Target, Protein PHLOEM PROTEIN 2-LIKE A9-like from malvids: MKQNRRQWNGTRSNDPVELVQVCWLEVTGSVEVKHGKKYQIGFKISLKADAFGWGGCPVFMMAKLGKKGKYTSRKMKPLDHLGKEAAEIPDEKVEILVPEQGENQLYFGLYEVWNGKWKGGLLIHHAFIREVK

Starting antibody Fv, numbered sequentially along each chain: VH: QVQLVQSGAELKKPGASVKLSCKASGYTSTSNFISWVKQATGQGLEWIGEILPGDGYTYYNEKFKGRATLTADKSTSTAYMELRSLRSEDSAVYFCARFDDEDLAYIWGTGTTVTVSS VL: DIQMTQSPSSLSASVGDRVTITCKASDHLNIFFAWYQQKPGQAPRLLISGDDDLATGVPSRFSGSGTGKDYTLTISSLQPEDFATYYCQQFSPSGPTFGGGTKVEIK

Structure prediction before any mutation:
Amino acid sequence: MKQNRRQWNGTRSNDPVELVQVCWLEVTGSVEVKHGKKYQIGFKISLKADAFGWGGCPVFMMAKLGKKGKYTSRKMKPLDHLGKEAAEIPDEKVEILVPEQGENQLYFGLYEVWNGKWKGGLLIHHAFIREVK
Amino acid sequence: QVQLVQSGAELKKPGASVKLSCKASGYTSTSNFISWVKQATGQGLEWIGEILPGDGYTYYNEKFKGRATLTADKSTSTAYMELRSLRSEDSAVYFCARFDDEDLAYIWGTGTTVTVSS
Amino acid sequence: DIQMTQSPSSLSASVGDRVTITCKASDHLNIFFAWYQQKPGQAPRLLISGDDDLATGVPSRFSGSGTGKDYTLTISSLQPEDFATYYCQQFSPSGPTFGGGTKVEIK
Repeated sequence: MKQNRRQWNGTRSNDPVELVQVCWLEVTGSVEVKHGKKYQIGFKISLKADAFGWGGCPVFMMAKLGKKGKYTSRKMKPLDHLGKEAAEIPDEKVEILVPEQGENQLYFGLYEVWNGKWKGGLLIHHAFIREVK
Repeated sequence: QVQLVQSGAELKKPGASVKLSCKASGYTSTSNFISWVKQATGQGLEWIGEILPGDGYTYYNEKFKGRATLTADKSTSTAYMELRSLRSEDSAVYFCARFDDEDLAYIWGTGTTVTVSS
Repeated sequence: DIQMTQSPSSLSASVGDRVTITCKASDHLNIFFAWYQQKPGQAPRLLISGDDDLATGVPSRFSGSGTGKDYTLTISSLQPEDFATYYCQQFSPSGPTFGGGTKVEIK
């Protein structure tokens, strides 16, 4: 089974990353965040007009503090409702509170690693990790 | 502390329909999936399907497709499962369960017993 | 669909015993796996999920382990309240499935 993995280390790209043809979705990244702050986590994505294979396969977003931290997640419906206009997912943002001390390396990712069907035409514009009050 | 309170026991004849309810209280989000799970007496757990209350997206176990219908009412934080053309093998406890972001697992409802007998 | 094979189907044990229950998945699950406890007439209760994380309020005598396809629930010192049926579950998007259950009975 072919797999396309992308890792984000807090770096932004001017061009979106295209998943041309994959069996599984696994896009991950990490970034250092500030202690005592709360962050919203998500992805800005779109589907090309010729995108395929995203129907019938819900997707998970996952995040944790530190490599051995407890995951926070969001199960999302299949991405085939998205269009050419870039949109933020999930609609209701996932939040994580960073403790005043301890682990502050945030690991996050977008996953569909079970379906096994070929998928393509997904554009990943960027991940976002947004400080909130 | 989400609690899922389900409707009361049902006694039905073969060929009838039943509509079960599952009301969420405490934290209410339309972005978390609600699943329905069957447990026949002395048997294991069998997943029926799921609904995303925010927009009504549903996905069903093929075994129940065509007989089970999942709906949700966002204004009352209530999910529903209707099971049609009841048979004696549909006698079971039916649970609703909410996928929880923090636990990566189900938070289970109270269960509803459905008895189908002639 | 990913099948879950749980063993044993039942066991008898005494208070204080170490109890081990296993689940084997037909494919790799990563962290999308959970253990539940169910007592007669009650809904299942979450014990362990994610990367072997104990759910809130679950005693530390419960622990999980596993890699790839093989997962284990351990009760280090069985207590009277632990006599119940235990289920494993996987959360694939194509349809979650459960192990067949393990009934833990008092000897």

All structures and binding outcomes were computed predictions, and none was measured experimentally.

## Variant 1

Heavy-chain S31N was combined with light-chain N30G+S92G. In the starting design, heavy-chain Ser31 hydrogen-bonded to target Glu92, light-chain Asn30 had no stable contact, and light-chain Ser92 lay against target Trp114.

Predicted affinity rose, and this variant became the current lead. Heavy-chain Asn31 bonded to target Glu92 through its backbone, while light-chain Gly30 stayed free and Gly92 only grazed the target. Light-chain Phe32 gained contacts with target Tyr111 and Val113, and heavy-chain Tyr106 hydrogen-bonded to target Lys75. The glycines may have let the light-chain loops settle differently, although no substitution was isolated here.

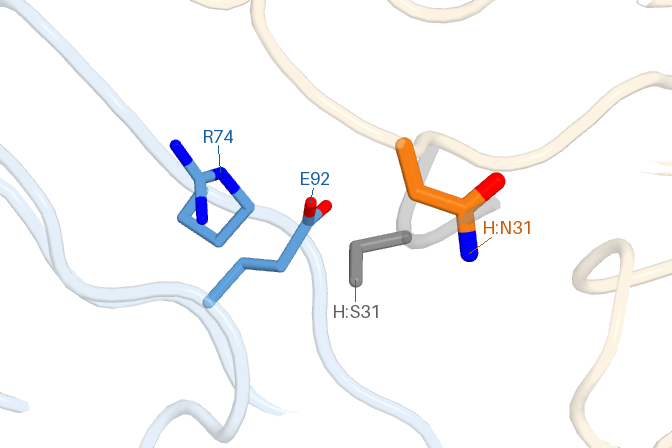
Heavy-chain S31N near target Arg74 and Glu92, with the old side chain gray, the new one orange and target residues blue. Here and below, any dashes link polar atoms that lie close in one sampled model; the discussion ignores those that don't recur across predictions.

## Variant 2

Heavy-chain N31F+F33K was paired with light-chain D27Y. Heavy-chain Asn31 had bonded to target Glu92, and heavy-chain Phe33 had covered target Lys75, Met76 and Lys77. Light-chain Asp27 had hydrogen-bonded to the backbone of target Asn115.

The modelled interface deteriorated sharply, and the antibody adopted another pose. Heavy-chain Phe31 had no lasting partner, heavy-chain Lys33 bonded to the backbone of target Trp114, and light-chain Tyr27 met target Gln3 and Arg5. Repulsion between the new lysine and the target lysines was a plausible contributor.

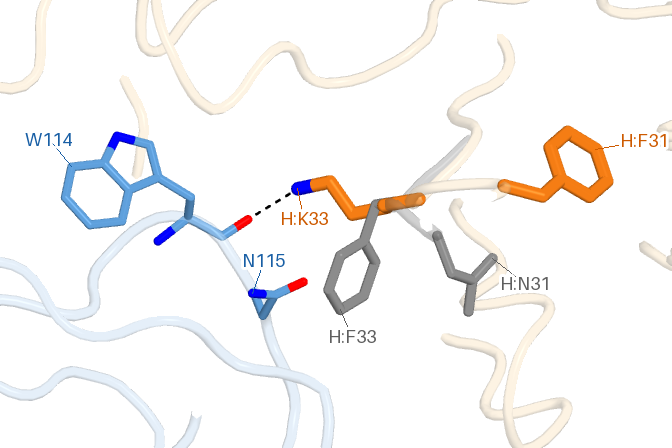
Heavy-chain N31F+F33K with target Trp114 and Asn115, the earlier binder superimposed on this variant's pose.

## Variant 3

Heavy-chain D101Y replaced a CDR-H3 aspartate that formed backbone hydrogen bonds with target Ser73 and a salt bridge with target Arg74.

Predicted affinity fell steeply, and no reliable pose emerged. The bulky, neutral tyrosine may have both removed the charge pairing and obstructed the close approach of the backbones.

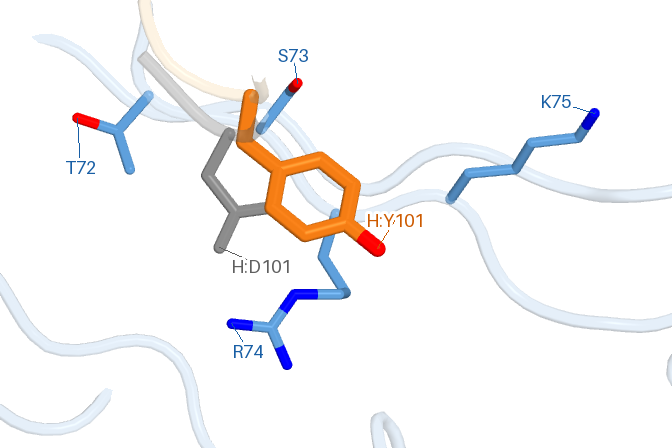
Heavy-chain D101Y with target Thr72, Ser73, Arg74 and Lys75.

## Variant 4

Heavy-chain N31S restored the original CDR-H1 serine where the asparagine's backbone had bonded to target Glu92.

Predicted binding was essentially unchanged, and the current lead was kept. Heavy-chain Ser31 and Ser29 both hydrogen-bonded to target Glu92, while heavy-chain Tyr106 lost its bond to target Lys75. Either small polar residue appeared adequate, suggesting that the gain in variant 1 came mainly from the light-chain changes.

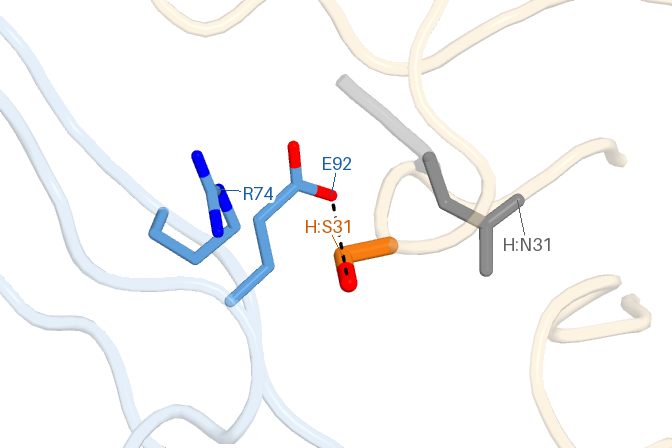
Heavy-chain N31S beside target Arg74 and Glu92.

## Variant 5

Light-chain F32D altered a CDR-L1 residue nestled against target Phe60, Met62, Tyr111 and Val113.

The substitution was predicted to weaken binding greatly. The aspartate made no persistent contact, and light-chain Ile2 lost its packing against target Trp114. A short, charged side chain that favors water was probably unable to cover this hydrophobic patch as the ring had.

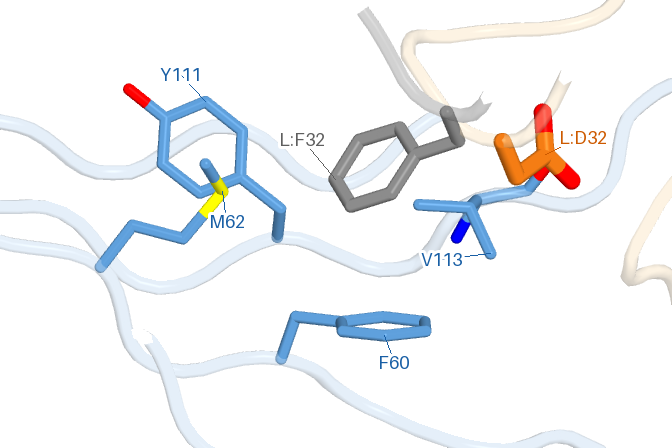
Light-chain F32D with target Phe60, Met62, Tyr111 and Val113.

## Variant 6

Heavy-chain L104F changed a CDR-H3 leucine that rested on target Phe60 and Met62.

The modelled interface improved, and the substitution joined the current lead. The phenylalanine contacted target Met62 and Ser73, and heavy-chain Glu102 gained a hydrogen bond to target Thr72. The broader ring likely fitted the face of the target strands better while preserving nonpolar contact with the methionine.

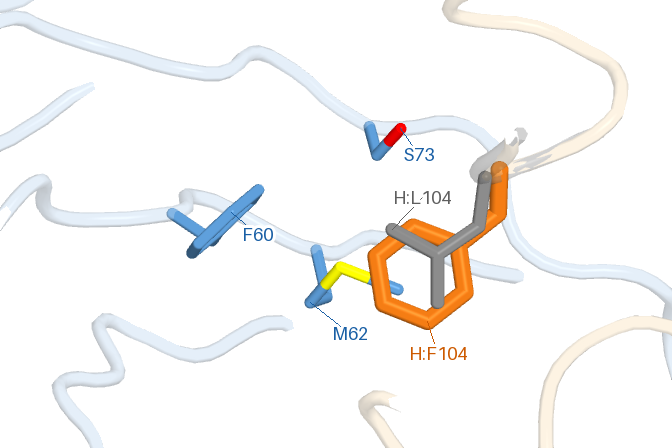
Heavy-chain L104F with target Phe60, Met62 and Ser73.

## Variant 7

Heavy-chain D101N put an amide in place of the carboxylate paired with target Arg74, on the residue whose backbone bonded to target Ser73.

This change was predicted to diminish binding. The asparagine kept a backbone hydrogen bond to target Ser73, but the backbone-to-backbone bond and the salt bridge disappeared, as did the bond from heavy-chain Glu102 to target Thr72. Because the two side chains are similar in size, the missing charge was the likeliest cause.

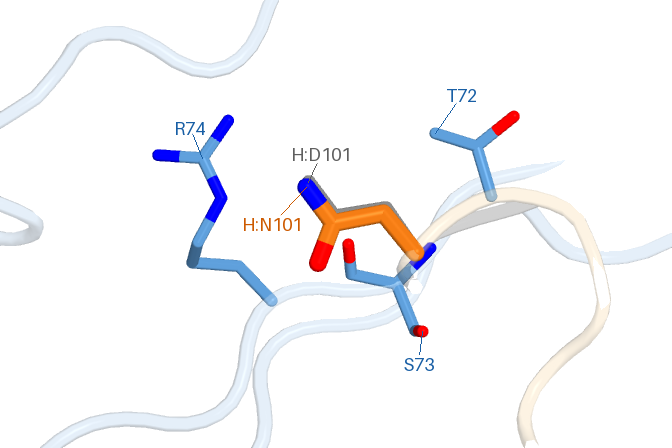
Heavy-chain D101N beside target Thr72, Ser73 and Arg74.

## Variant 8

Heavy-chain F33W+D101N accompanied light-chain G92N. Heavy-chain Phe33 had spanned target Lys75 to Lys77, and heavy-chain Asp101 had engaged target Ser73 and Arg74. Light-chain Gly92 had brushed target Pro58, Phe60 and Val113.

A large fall in predicted affinity followed. Heavy-chain Trp33 bonded to the backbone of target Lys75 but left Met76, and heavy-chain Asn101 held target Ser73 but not Arg74. Light-chain Asn92 met target Trp114, while heavy-chain Asp55 came close to the like-charged target Asp91. Poorer electrostatics and added bulk in CDR-L3 could each have contributed.

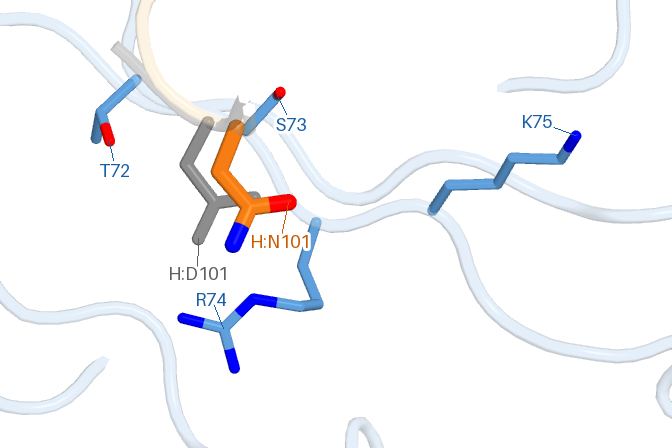
Heavy-chain D101N with target Thr72, Ser73, Arg74 and Lys75.

## Variant 9

Heavy-chain T30E+D55Q was combined with light-chain L54D. Heavy-chain Thr30 had touched target Arg74, heavy-chain Asp55 had formed a salt bridge with target Lys77, and the backbone of light-chain Leu54 had bonded to target Lys70.

Together they were predicted to weaken binding substantially. Neither new acidic residue found a stable partner, and heavy-chain Gln55 held target Lys77 by a neutral hydrogen bond and packing. Unpaired charges apparently could not replace the lost interactions, though the individual effects were unresolved.

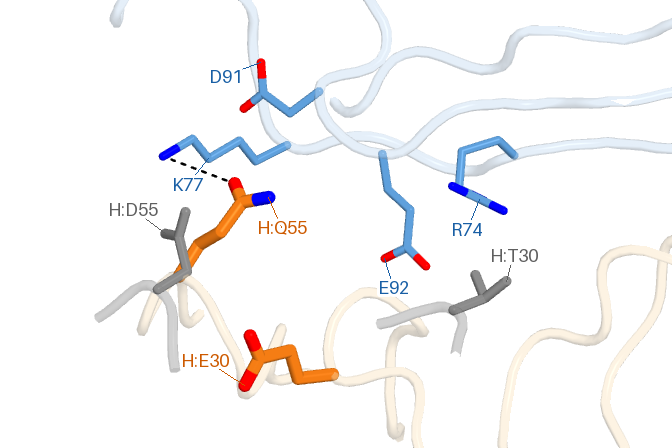
Heavy-chain T30E+D55Q with target Arg74, Lys77, Asp91 and Glu92.

## Variant 10

Heavy-chain D103E was introduced with light-chain I31M+D53N. In the current lead, heavy-chain Asp103 had no stable contact, light-chain Ile31 lay on target Met62 and Tyr71, and light-chain Asp53 skimmed target Lys70 and Tyr71.

The combination was predicted to boost binding and became the current lead. Heavy-chain Glu103 formed a salt bridge with target Lys70, which light-chain Asn53 only grazed. Light-chain Met31 contacted target Met62 and Tyr111, and light-chain Ser94 gained a backbone-to-backbone bond with target Gly56. The longer reach of glutamate and methionine may have helped, but neither was tested alone.

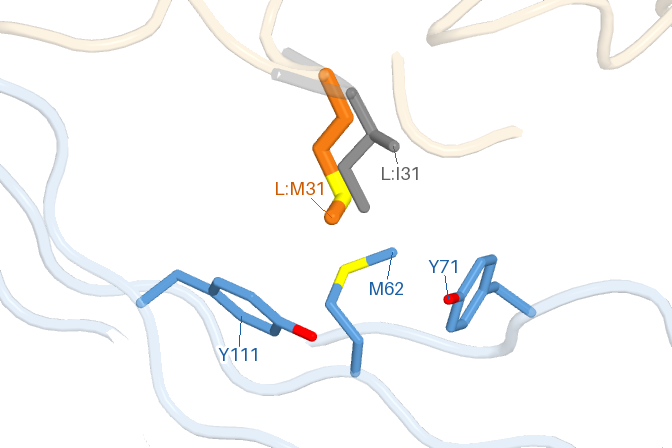
Light-chain I31M with target Met62, Tyr71 and Tyr111.

## Variant 11

Heavy-chain F33W+D101N was next paired with light-chain P93G. Heavy-chain Phe33 and Asp101 had contacted the target stretch from Ser73 to Lys77, and light-chain Pro93 had rested on target Val113 and Asn115.

Predicted affinity held about level, and the current lead was retained. Heavy-chain Trp33 again bonded to the backbone of target Lys75. Heavy-chain Asn101 kept its bonds to target Ser73 and touched Arg74 without a salt bridge, while light-chain Gly93 made only glancing contacts. The salt bridge thus seemed dispensable in this setting, although the contacts did not clearly explain the contrast with variant 8.

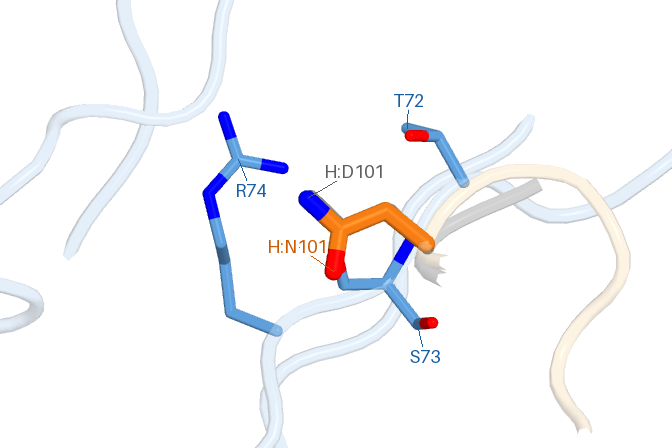
Heavy-chain D101N near target Thr72, Ser73 and Arg74.

## Variant 12

Heavy-chain N31G+F33D was combined with light-chain F32M. Heavy-chain Asn31 had bonded to target Glu92, heavy-chain Phe33 had covered target Lys75 to Lys77, and light-chain Phe32 had contacted target Phe60, Tyr111 and Val113.

The modelled interface deteriorated severely, and the antibody could not be placed with confidence. Removing aromatic packing from both chains was the probable cause, and an aspartate near the target lysines evidently did not compensate.

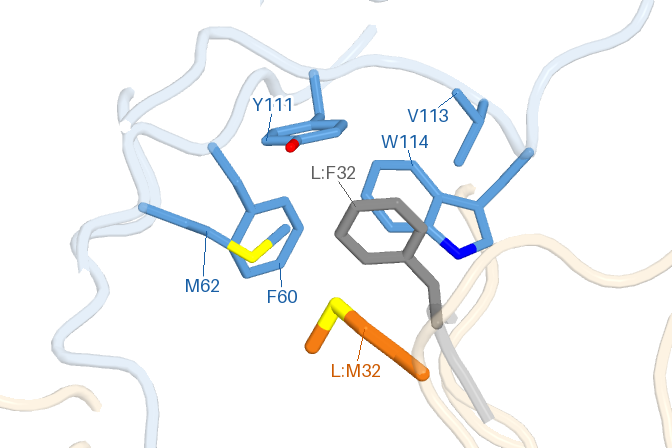
Light-chain F32M with target Phe60, Met62, Tyr111, Val113 and Trp114.

## Variant 13

Heavy-chain N31S accompanied light-chain D27W+S94P. The original residues had hydrogen-bonded to target Glu92, Trp114 and Gly56, respectively.

There was no appreciable change in predicted binding, so the substitutions were not carried forward. Heavy-chain Ser31 bonded to target Glu92, light-chain Trp27 leaned on target Trp114, and light-chain Pro94 lay against target Gly56, Cys57 and Pro58. New packing may have roughly offset the lost light-chain hydrogen bonds.

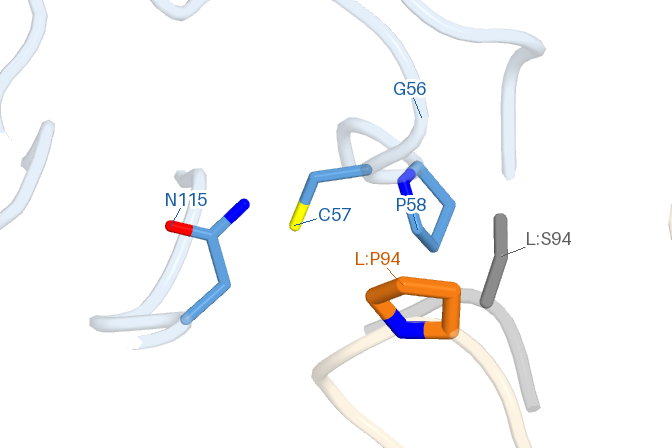
Light-chain S94P with target Gly56, Cys57, Pro58 and Asn115.

## Variant 14

Heavy-chain F33M exchanged the CDR-H1 ring lying across target Lys75, Met76 and Lys77 for another hydrophobic side chain.

Predicted affinity fell sharply. The methionine reached only target Lys75, and hydrogen bonds to target Thr72 and Trp114 were lost, despite some new packing elsewhere. Hydrophobicity alone appeared insufficient, perhaps because a flat, rigid ring better supports the aliphatic stems of lysines.

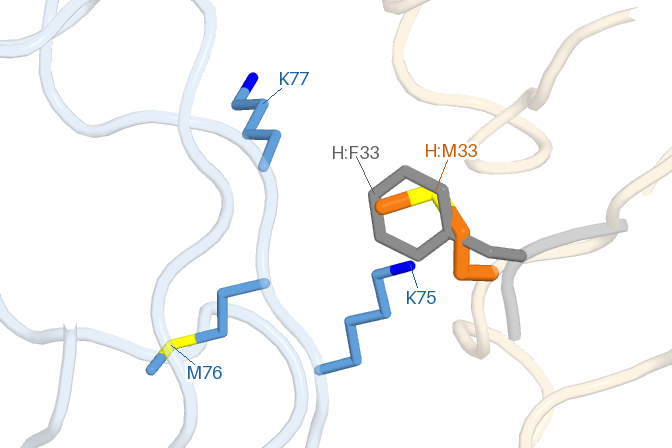
Heavy-chain F33M beside target Lys75, Met76 and Lys77.

## Variant 15

Heavy-chain D55W+D101S was paired with light-chain S94W. The two aspartates had formed salt bridges with target Lys77 and Arg74, respectively, and light-chain Ser94 had bonded to the backbone of target Gly56.

The set was predicted to diminish binding greatly and yielded no dependable pose. Loss of both charge pairs, possibly compounded by the bulk of the tryptophans, was a reasonable explanation.

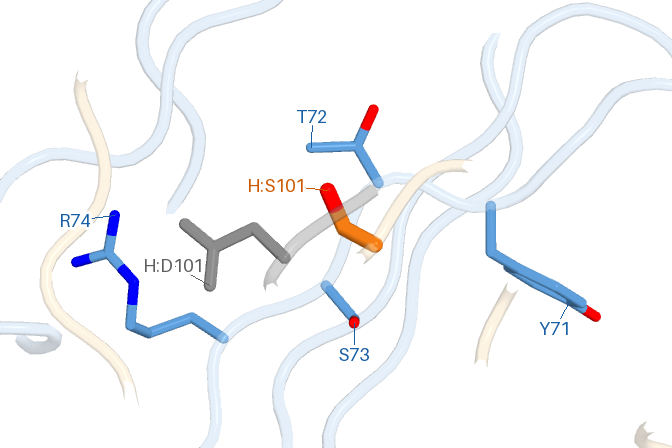
Heavy-chain D101S with target Tyr71, Thr72, Ser73 and Arg74.

## Resulting design and target preferences

Variant 10 was the best design overall, carrying heavy-chain S31N+D103E+L104F and light-chain N30G+I31M+D53N+S92G. Its interface was modelled with confidence, and its predicted binding was far stronger than that of the starting design.

Its sequence was: VH: QVQLVQSGAELKKPGASVKLSCKASGYTSTNNFISWVKQATGQGLEWIGEILPGDGYTYYNEKFKGRATLTADKSTSTAYMELRSLRSEDSAVYFCARFDDEEFAYIWGTGTTVTVSS VL: DIQMTQSPSSLSASVGDRVTITCKASDHLGMFFAWYQQKPGQAPRLLISGDDNLATGVPSRFSGSGTGKDYTLTISSLQPEDFATYYCQQFGPSGPTFGGGTKVEIK

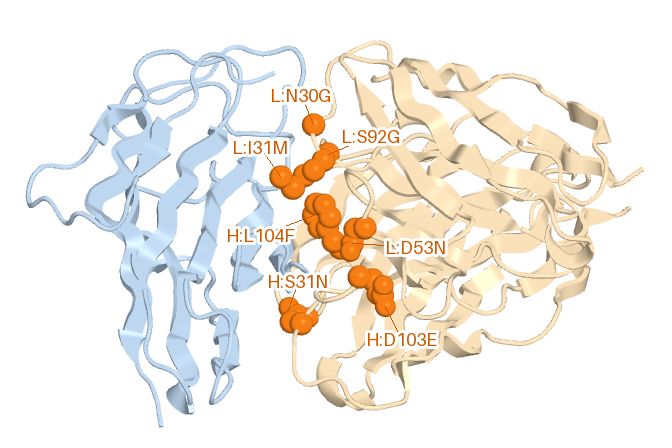
The whole final complex, with the target pale blue, the binder pale orange and side chains that differ from the start as orange spheres.

The predictions favored nonpolar cover of target Phe60, Met62, Tyr111 and Val113. Light-chain Phe32 and heavy-chain Phe104 had the most direct support, with light-chain Met31 and heavy-chain Phe99 packing alongside. Target Lys75 to Lys77 favored an aromatic ring at heavy-chain position 33, where phenylalanine served well and tryptophan was tolerated in only one combination.

The target's basic residues were best matched by well-placed acids: heavy-chain Glu103, Asp101, Glu50 and Asp55 paired with target Lys70, Arg74, Lys75 and Lys77, respectively, although heavy-chain Glu50 was never varied. Heavy-chain position 101 favored a compact residue, preferably aspartate, that preserved backbone bonding to target Ser73. Heavy-chain position 31 accepted serine or asparagine.

The predictions argued against charged or flexible replacements for heavy-chain Phe33, charge at light-chain position 32, bulk at heavy-chain position 101, and trading established salt bridges for acids without a partner.